Substitutions in a nanobody designed against Bradysia odorant-binding protein 43

Target, odorant-binding protein 43 from Bradysia: MKHCLVVLCWIAAVLADEWTVKHSSDLKLARSKCATTLNVPDDAFSNYQQRIFSDSDPLAKAYIGCVFKELGVFGDNGFYVDRVVSQFVTEPADAARLEKCSEKIDTDTSDDIWAFRAFRCFTKVNEPEFYMQLDMTD

Starting nanobody, with residues numbered sequentially along the chain: EVQLVESGGGLVQPGGSLRLSCVGSGRTSSITGTGWYRQAPGQEPEFLARIYSYGLIVYADSVKGRFTISRDLAKSTVYLQMDYLKPEDTAVYYCNAYIRGSTERAWGQGTQVTVSS

In silico complex, binder last:
Amino acid sequence: MKHCLVVLCWIAAVLADEWTVKHSSDLKLARSKCATTLNVPDDAFSNYQQRIFSDSDPLAKAYIGCVFKELGVFGDNGFYVDRVVSQFVTEPADAARLEKCSEKIDTDTSDDIWAFRAFRCFTKVNEPEFYMQLDMTD
Amino acid sequence: EVQLVESGGGLVQPGGSLRLSCVGSGRTSSITGTGWYRQAPGQEPEFLARIYSYGLIVYADSVKGRFTISRDLAKSTVYLQMDYLKPEDTAVYYCNAYIRGSTERAWGQGTQVTVSS
Repeated sequence: MKHCLVVLCWIAAVLADEWTVKHSSDLKLARSKCATTLNVPDDAFSNYQQRIFSDSDPLAKAYIGCVFKELGVFGDNGFYVDRVVSQFVTEPADAARLEKCSEKIDTDTSDDIWAFRAFRCFTKVNEPEFYMQLDMTD
Repeated sequence: EVQLVESGGGLVQPGGSLRLSCVGSGRTSSITGTGWYRQAPGQEPEFLARIYSYGLIVYADSVKGRFTISRDLAKSTVYLQMDYLKPEDTAVYYCNAYIRGSTERAWGQGTQVTVSS
């Protein structure tokens, strides 16, 4: 029993290493989970749901970092850049920009700072379309 | 593991053409996108083109219209056709691949392209 379960679990773990594009229901769950995990106050969470983030707010940066981790686009060693492109591209011309935005730069002194800077970079030109892509898939 | 090997570099006159090859070996089914970069001495690496496994093709503005990325899946090979080469195209050309489930990319060793009369 145990030896068969271990072999089956290992095979299932290898086969289950599949990420898929996330939808608005996934985003809603990620936002709620991250707000709970980080003890985000109700007024801050209301702002975050309305896409209001201060560049000087460490909680906003931690929140965005948490959401990207929950969506599976940010890992322990940075972005899964292929997932970033699959998730957020609206037209082929944006893919190179999304790749560039994902790269670590010297001012990315923490994962939260990196994730938040990349988030700002991702949404700089296409902010409404960025959020609509996630909403439209539901 | 995935290994990548570039070839096809060399010396070419301005206005000439070269085709670079990026041959993959190992777990090539785990590749989700293969791209080309170049780096001249003292400069940061420059993105040129990428082909994703699901078909998306992307070019940098600097090479759009002159460079063409393509692939032969049976040979696990991605090509970069470079036309109308200019002296500023002189660089070491690298291919890399995104790997499913990894935040790190596989890189080739690079191949030198020199455009000079």

All structures and binding effects described here were predicted by computation, and none was measured experimentally.

(1) The first candidate carried two CDR2 substitutions, arginine in place of Tyr54 and isoleucine in place of Leu56. Tyr54 had only grazed target Val85 and Ser86, while Leu56 had rested against target Pro92. Computed binding went down, and the starting sequence remained the working design. No reliable complex was obtained, so it was unclear whether the added charge or the altered branching mattered.

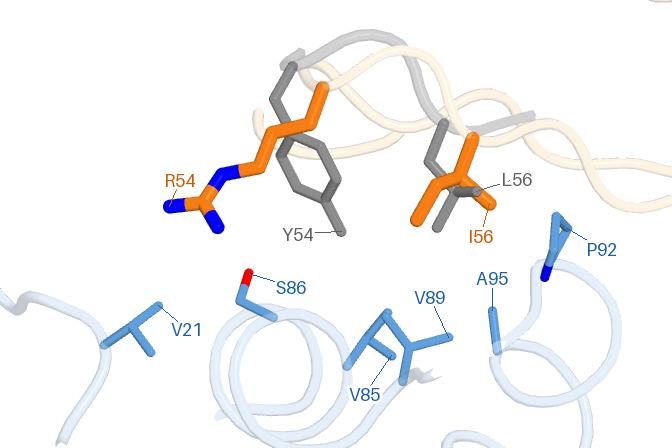
Arg54 and Ile56 near target Val85, Ser86 and Pro92, with old side chains in gray, new ones in orange and target residues in blue. Here and below, any dashes link polar atoms that lie close in one sampled model; the text goes by what most predictions agree on, which may be fewer bonds.

(2) Glycine was put in place of Arg50 (CDR2) and leucine in place of Tyr98 (CDR3). Both original residues had packed against target Glu99, the arginine forming a salt bridge and the tyrosine a hydrogen bond; Tyr98 had also touched target Val81 and Asp82. This candidate was far inferior by the score. Its placement was uncertain, plausibly because neither new side chain could offer a polar partner to the Glu99 carboxylate.

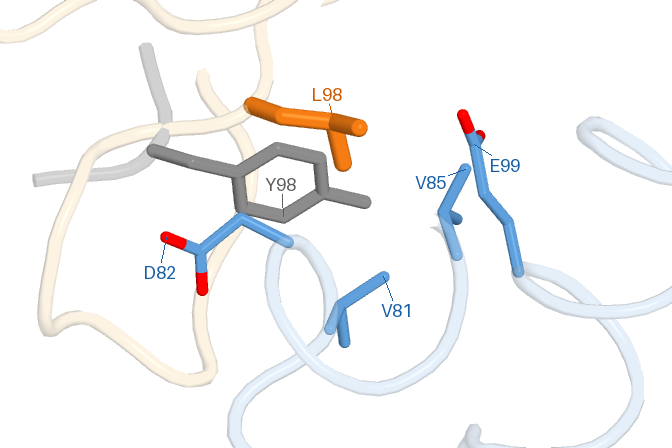
Leucine in place of Tyr98, with target Val81, Asp82, Val85 and Glu99.

(3) This candidate had glutamine in place of Tyr52 (CDR2) and asparagine in place of Ser102 (CDR3). Tyr52 had lain against target Val85 and hydrogen-bonded to Glu99, whereas Ser102 had scarcely reached target Tyr80. The pair was expected to reduce affinity greatly, and no dependable binding mode emerged. Glutamine can form hydrogen bonds but lacks a broad ring to cover a valine, which may have contributed.

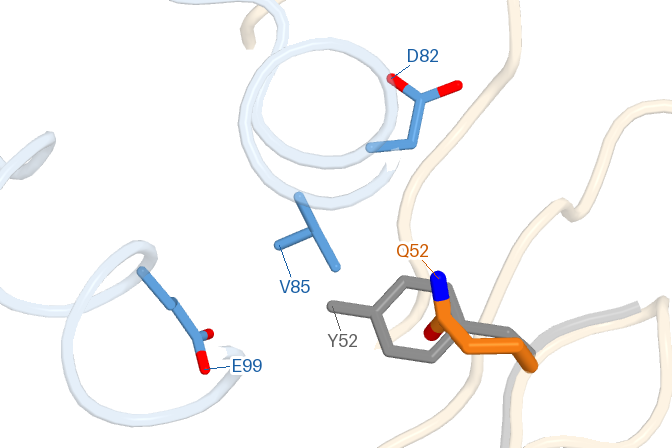
Glutamine in place of Tyr52, with target Asp82, Val85 and Glu99.

(4) Tryptophan was introduced in place of Thr32 (CDR1), with proline in place of Arg100 (CDR3). The threonine had packed against and hydrogen-bonded to target Asp82, and the arginine had formed a salt bridge with target Glu18. Computed binding went down sharply. The complex could not be modelled with confidence; a bulky indole may have crowded Asp82, and proline may have restricted the CDR3 backbone.

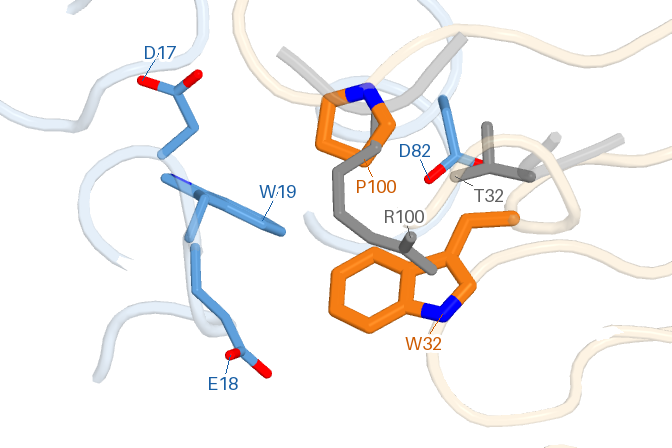
Trp32 and Pro100 of the binder, with target Asp17, Glu18, Trp19 and Asp82.

(5) Glutamine in place of Arg50 was combined with glutamate in place of Tyr98, again changing two of the residues that had engaged target Glu99. By the score, the result was much inferior to the working design, and its position on the target was unresolved. Removing a positive charge and adding a negative one beside target Asp82 and Glu99 probably created repulsion.

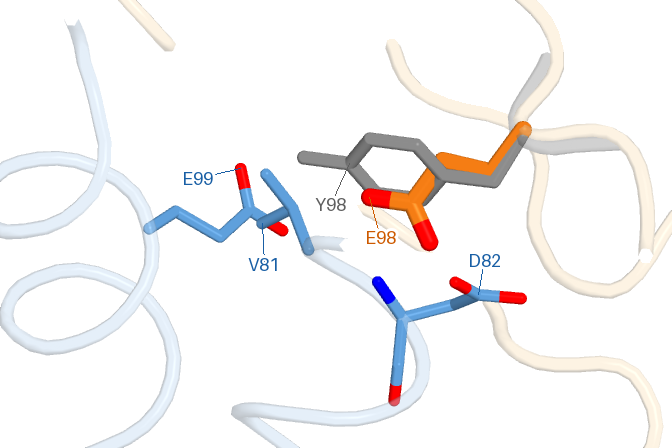
Glutamate in place of Tyr98, laid onto the earlier design's pose, with target Val81, Asp82 and Glu99.

(6) The substitutions were leucine in place of Tyr54, which had lightly touched target Val85 and Ser86, and tyrosine in place of Arg100, the salt-bridge partner of target Glu18. A large reduction in affinity was predicted. No trustworthy arrangement of the two proteins was found, and the original contacts did not establish which change was responsible.

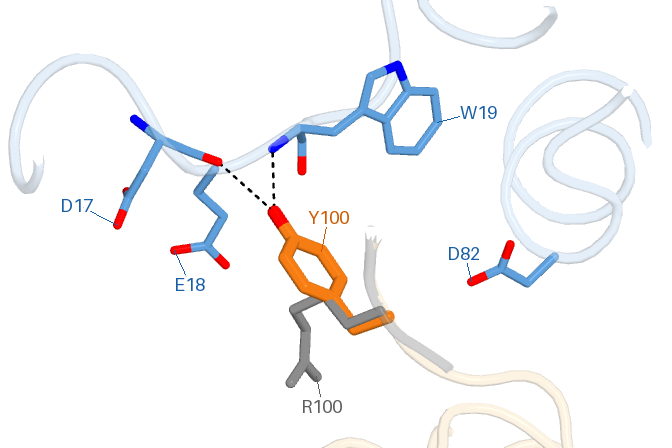
Tyrosine in place of Arg100, with target Asp17, Glu18, Trp19 and Asp82.

(7) Within CDR3, histidine was put in place of Tyr98 and tryptophan in place of Ser102. The tyrosine had spanned target Val81, Asp82 and Glu99, and the serine had sat at the edge of target Tyr80. Computed binding fell steeply, leaving no credible pose. Histidine was perhaps too short to reproduce the tyrosine's hydrogen bond to Glu99, although the bulk of Trp102 could also have interfered.

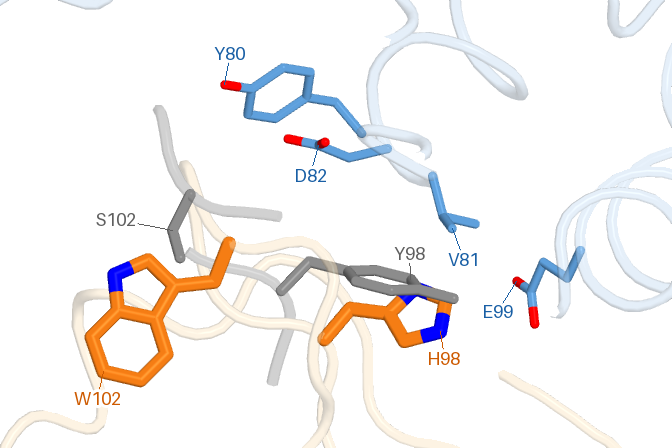
His98 and Trp102 of the binder, with target Tyr80, Val81, Asp82 and Glu99.

(8) This candidate contained tryptophan in place of Arg50 and phenylalanine in place of Gly101 (CDR3). Arg50 had paired with target Glu99, while Gly101 had made marginal contact with target Tyr80 and Arg83. It scored as markedly inferior and could not be placed reliably. As with glycine and glutamine at position 50, the salt bridge was no longer possible; the loop may also have lacked room for phenylalanine.

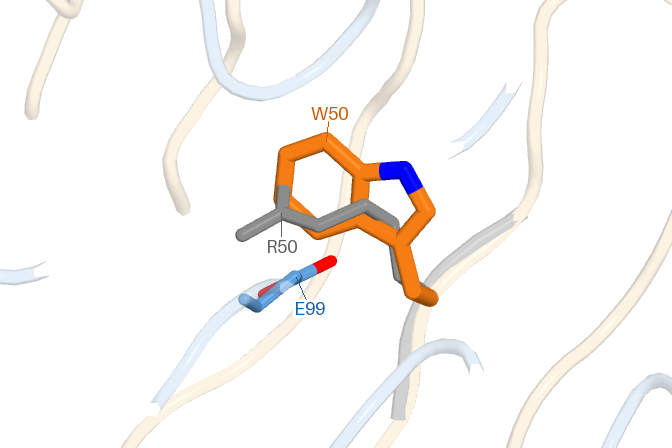
Tryptophan in place of Arg50, laid onto the earlier design's pose, with target Glu99.

(9) Phenylalanine was introduced both in place of Thr32, which had hydrogen-bonded to target Asp82, and in place of Ile57 (CDR2), which had made no consistent target contact. These substitutions were expected to reduce affinity severely. The binding mode was again undefined. Together with the tryptophan variant, this suggested that a small hydroxyl-bearing residue suited Asp82 better than a large ring.

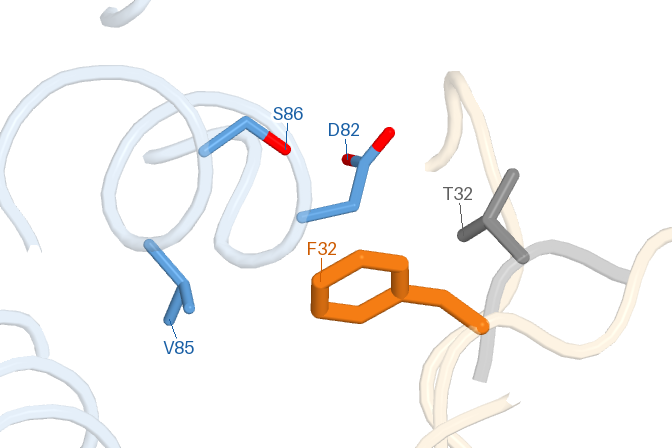
Phenylalanine in place of Thr32, with target Asp82, Val85 and Ser86.

(10) CDR3 received glutamine in place of Arg100, asparagine in place of Thr103 and alanine in place of Arg105. Arg100 had paired with target Glu18, Thr103 had lain along the target loop from Asn77 to Tyr80, and Arg105 had just reached target Glu103. Computed binding went up, and this candidate became the working design. Gln100 hydrogen-bonded to Glu18, while Ala105 made no lasting contact. Asn103 packed against target Asn77, Gly78 and Tyr80 and gained a hydrogen bond to the Gly78 backbone. An amide is well suited to exposed loop backbone and may have helped, although the three effects were not separated.

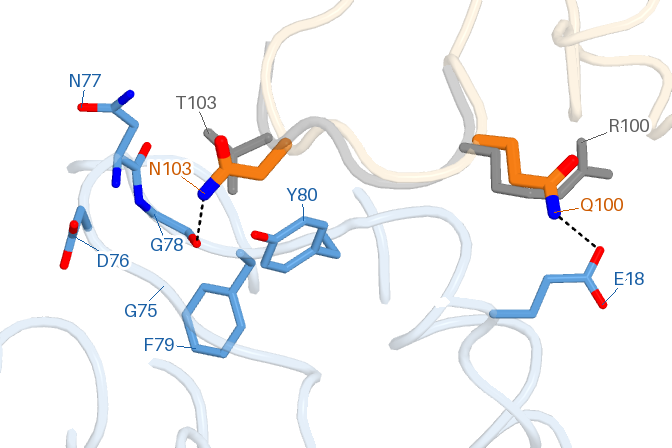
Gln100 and Asn103 of the binder, with target Glu18 and the loop from Gly75 to Tyr80.

(11) Lysine was put in place of Gln100 and histidine in place of Asn103, exchanging the amides that had hydrogen-bonded to target Glu18 and the Gly78 backbone. The candidate was far inferior to the new working design by the score, with no convincing pose. The histidine ring may have fitted the target loop poorly, and restoring a positive charge at position 100 did not rescue the combination.

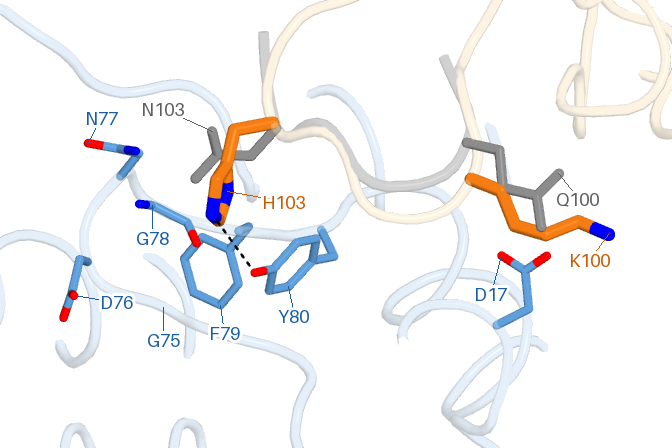
Lys100 and His103 of the binder, with target Asp17 and the loop from Gly75 to Tyr80.

(12) The next candidate had tryptophan in place of Tyr52 and arginine in place of Glu104 (CDR3). Tyr52 had contacted target Val85 and hydrogen-bonded to Glu99; Glu104 had brushed target Asn77. The pair was expected to enhance affinity and was carried forward. Trp52 lost the hydrogen bond but packed against Asp82, Val85 and Glu99, while Arg104 settled against Asn77. Broader ring contact, a charge better matched to this acidic surface, or both could have accounted for the gain.

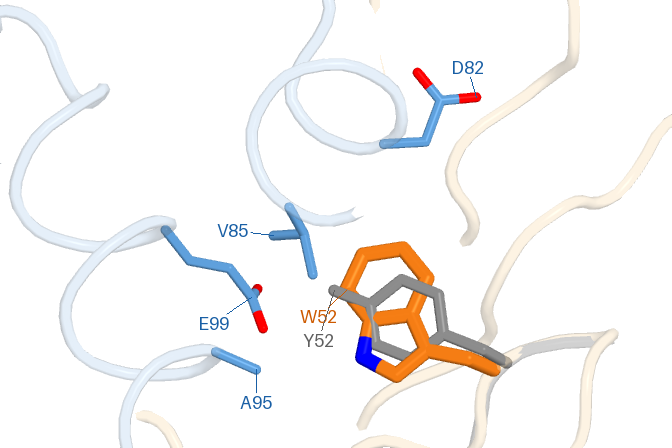
Tryptophan in place of Tyr52, with target Asp82, Val85, Ala95 and Glu99.

(13) Leucine in place of Tyr98 was combined with alanine in place of Gln100 and glutamine in place of Gly101. Tyr98 had hydrogen-bonded to target Glu99, Gln100 had done so to target Glu18, and Gly101 had skimmed target Tyr80 and Arg83. Computed binding dropped a long way, and the complex was poorly defined. Loss of these hydrogen-bonding side chains and the tyrosine's ring packing was a likely cause.

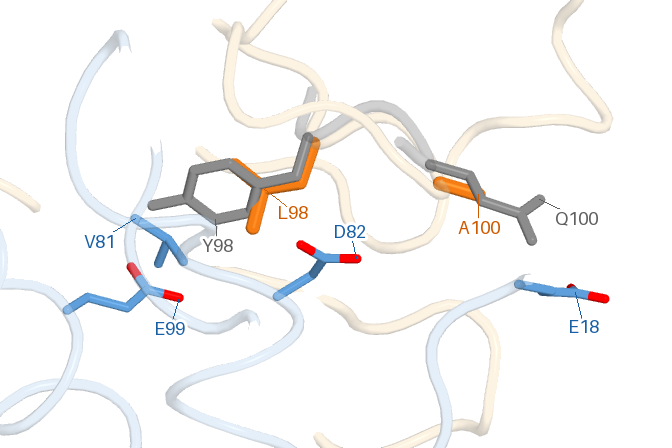
Leu98 and Ala100 of the binder, with target Glu18, Val81, Asp82 and Glu99.

(14) Two starting residues were restored, tyrosine in place of Trp52 and threonine in place of Asn103. Trp52 had covered target Asp82, Val85 and Glu99, and in this working design Asn103 had hydrogen-bonded to the backbone of target Asp76 and Gly78. The score rated this candidate inferior. Tyr52 regained its hydrogen bond to Glu99, but Thr103 only packed along the target loop. The missing backbone hydrogen bonds offered a plausible explanation, though position 52 had changed too.

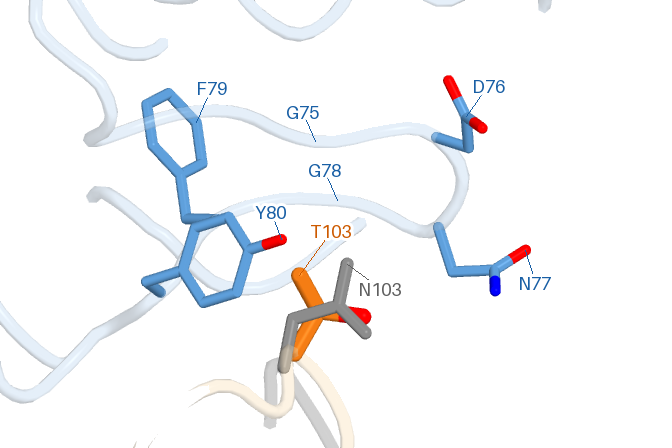
Threonine in place of Asn103, with the target loop from Gly75 to Tyr80.

(15) The binder received valine in place of Tyr54, aspartate in place of Leu56 and aspartate in place of Tyr98. Tyr54 had lain near target Val85 and Ser86, Leu56 against Pro92, and Tyr98 against Val81, Asp82 and Glu99. Predicted affinity was greatly reduced, and no reliable pose was found. One new carboxylate would have faced a nonpolar proline and the other an acidic patch, both probably unfavorable settings.

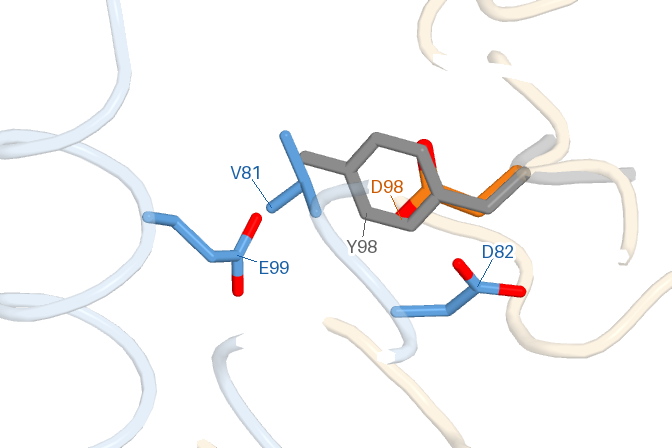
Aspartate in place of Tyr98, laid onto the earlier design's pose, with target Val81, Asp82 and Glu99.

(16) In CDR2, tyrosine was put in place of Trp52 and glycine in place of Val58. Trp52 had packed against target Asp82, Val85 and Glu99, while Val58 by then only grazed target Pro92, Ala95 and Ala96. This candidate was superior by the score and became the working design. Tyr52 hydrogen-bonded to Glu99 and packed against Val85 and Ala95, and Gly58 made little contact. Elsewhere, framework Phe47 reached target Glu99, Tyr54 hydrogen-bonded to target Ser86, and Leu56 met target Val89. Removing the valine side chain may have let this face of the nanobody sit closer to the target helices.

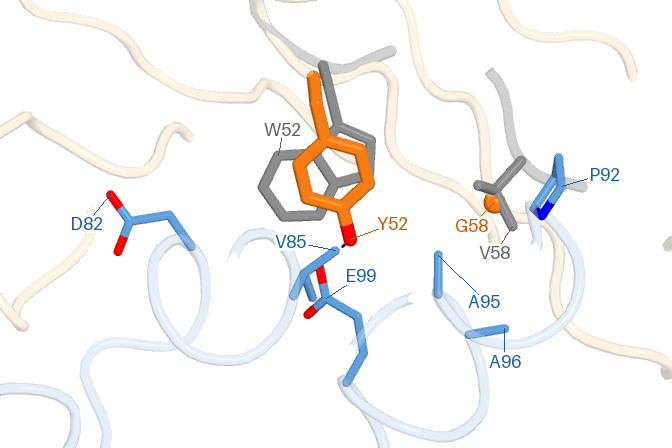
Tyr52 and Gly58 of the binder, with target Asp82, Val85, Pro92, Ala95, Ala96 and Glu99.

(17) Glycine was introduced in place of Ser53 (CDR2), which had no regular target contact, and arginine in place of Gln100, which now only lightly touched target Glu18. Computed binding was essentially unchanged, and the working design was kept. Neither new residue made a stable contact, and the starting salt bridge did not return, suggesting that position 100 had become peripheral.

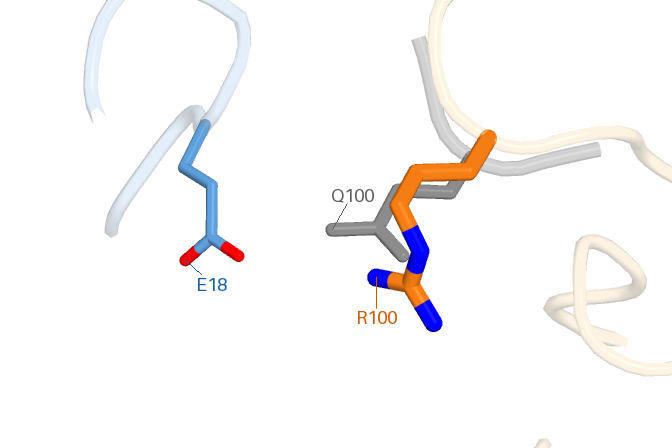
Arginine in place of Gln100, with target Glu18.

Candidate 16 was the best design overall, far superior to the start by the score and with a confidently predicted interface. It carried glycine in place of Val58, glutamine in place of Arg100, asparagine in place of Thr103, arginine in place of Glu104 and alanine in place of Arg105.

Final nanobody: EVQLVESGGGLVQPGGSLRLSCVGSGRTSSITGTGWYRQAPGQEPEFLARIYSYGLIGYADSVKGRFTISRDLAKSTVYLQMDYLKPEDTAVYYCNAYIQGSNRAAWGQGTQVTVSS

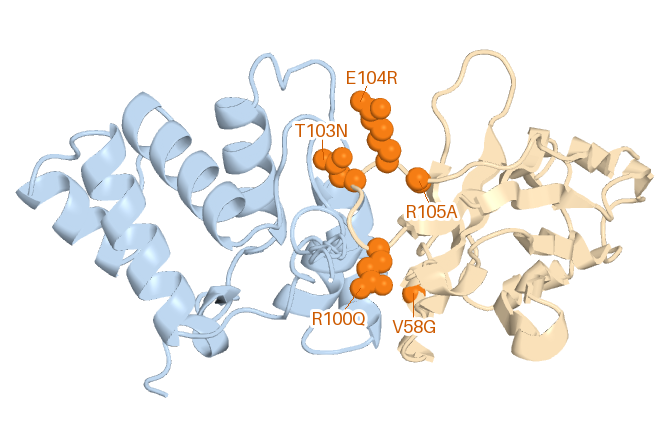
The final complex, with the target in pale blue, the binder in pale orange and side chains that differ from the start as orange spheres.

The predictions favored a binder that surrounded target Glu99 with a positive charge at Arg50, hydroxyl-bearing rings at Tyr52 and Tyr98, and packing from Phe47. Tryptophan was also accommodated at position 52. Target Asp82 was matched by the small, polar Thr32, and the Gly78 backbone by the amide of Asn103. Along the target surface from Val85 to Ala96, the preferred arrangement had Tyr54 hydrogen-bonding to Ser86, nonpolar Leu56 against Val89 and Pro92, and glycine at binder position 58. A salt bridge to target Glu18 appeared dispensable.

The predictions disfavored candidates that replaced Arg50 or Tyr98, especially with an acid at position 98 facing the target's own carboxylates. They also went against those with large rings at binder positions 32, 101 or 102, glutamine at 52, aspartate at 56 or histidine at 103. Because every candidate combined substitutions, these preferences were inferred from patterns across candidates and were not established one position at a time.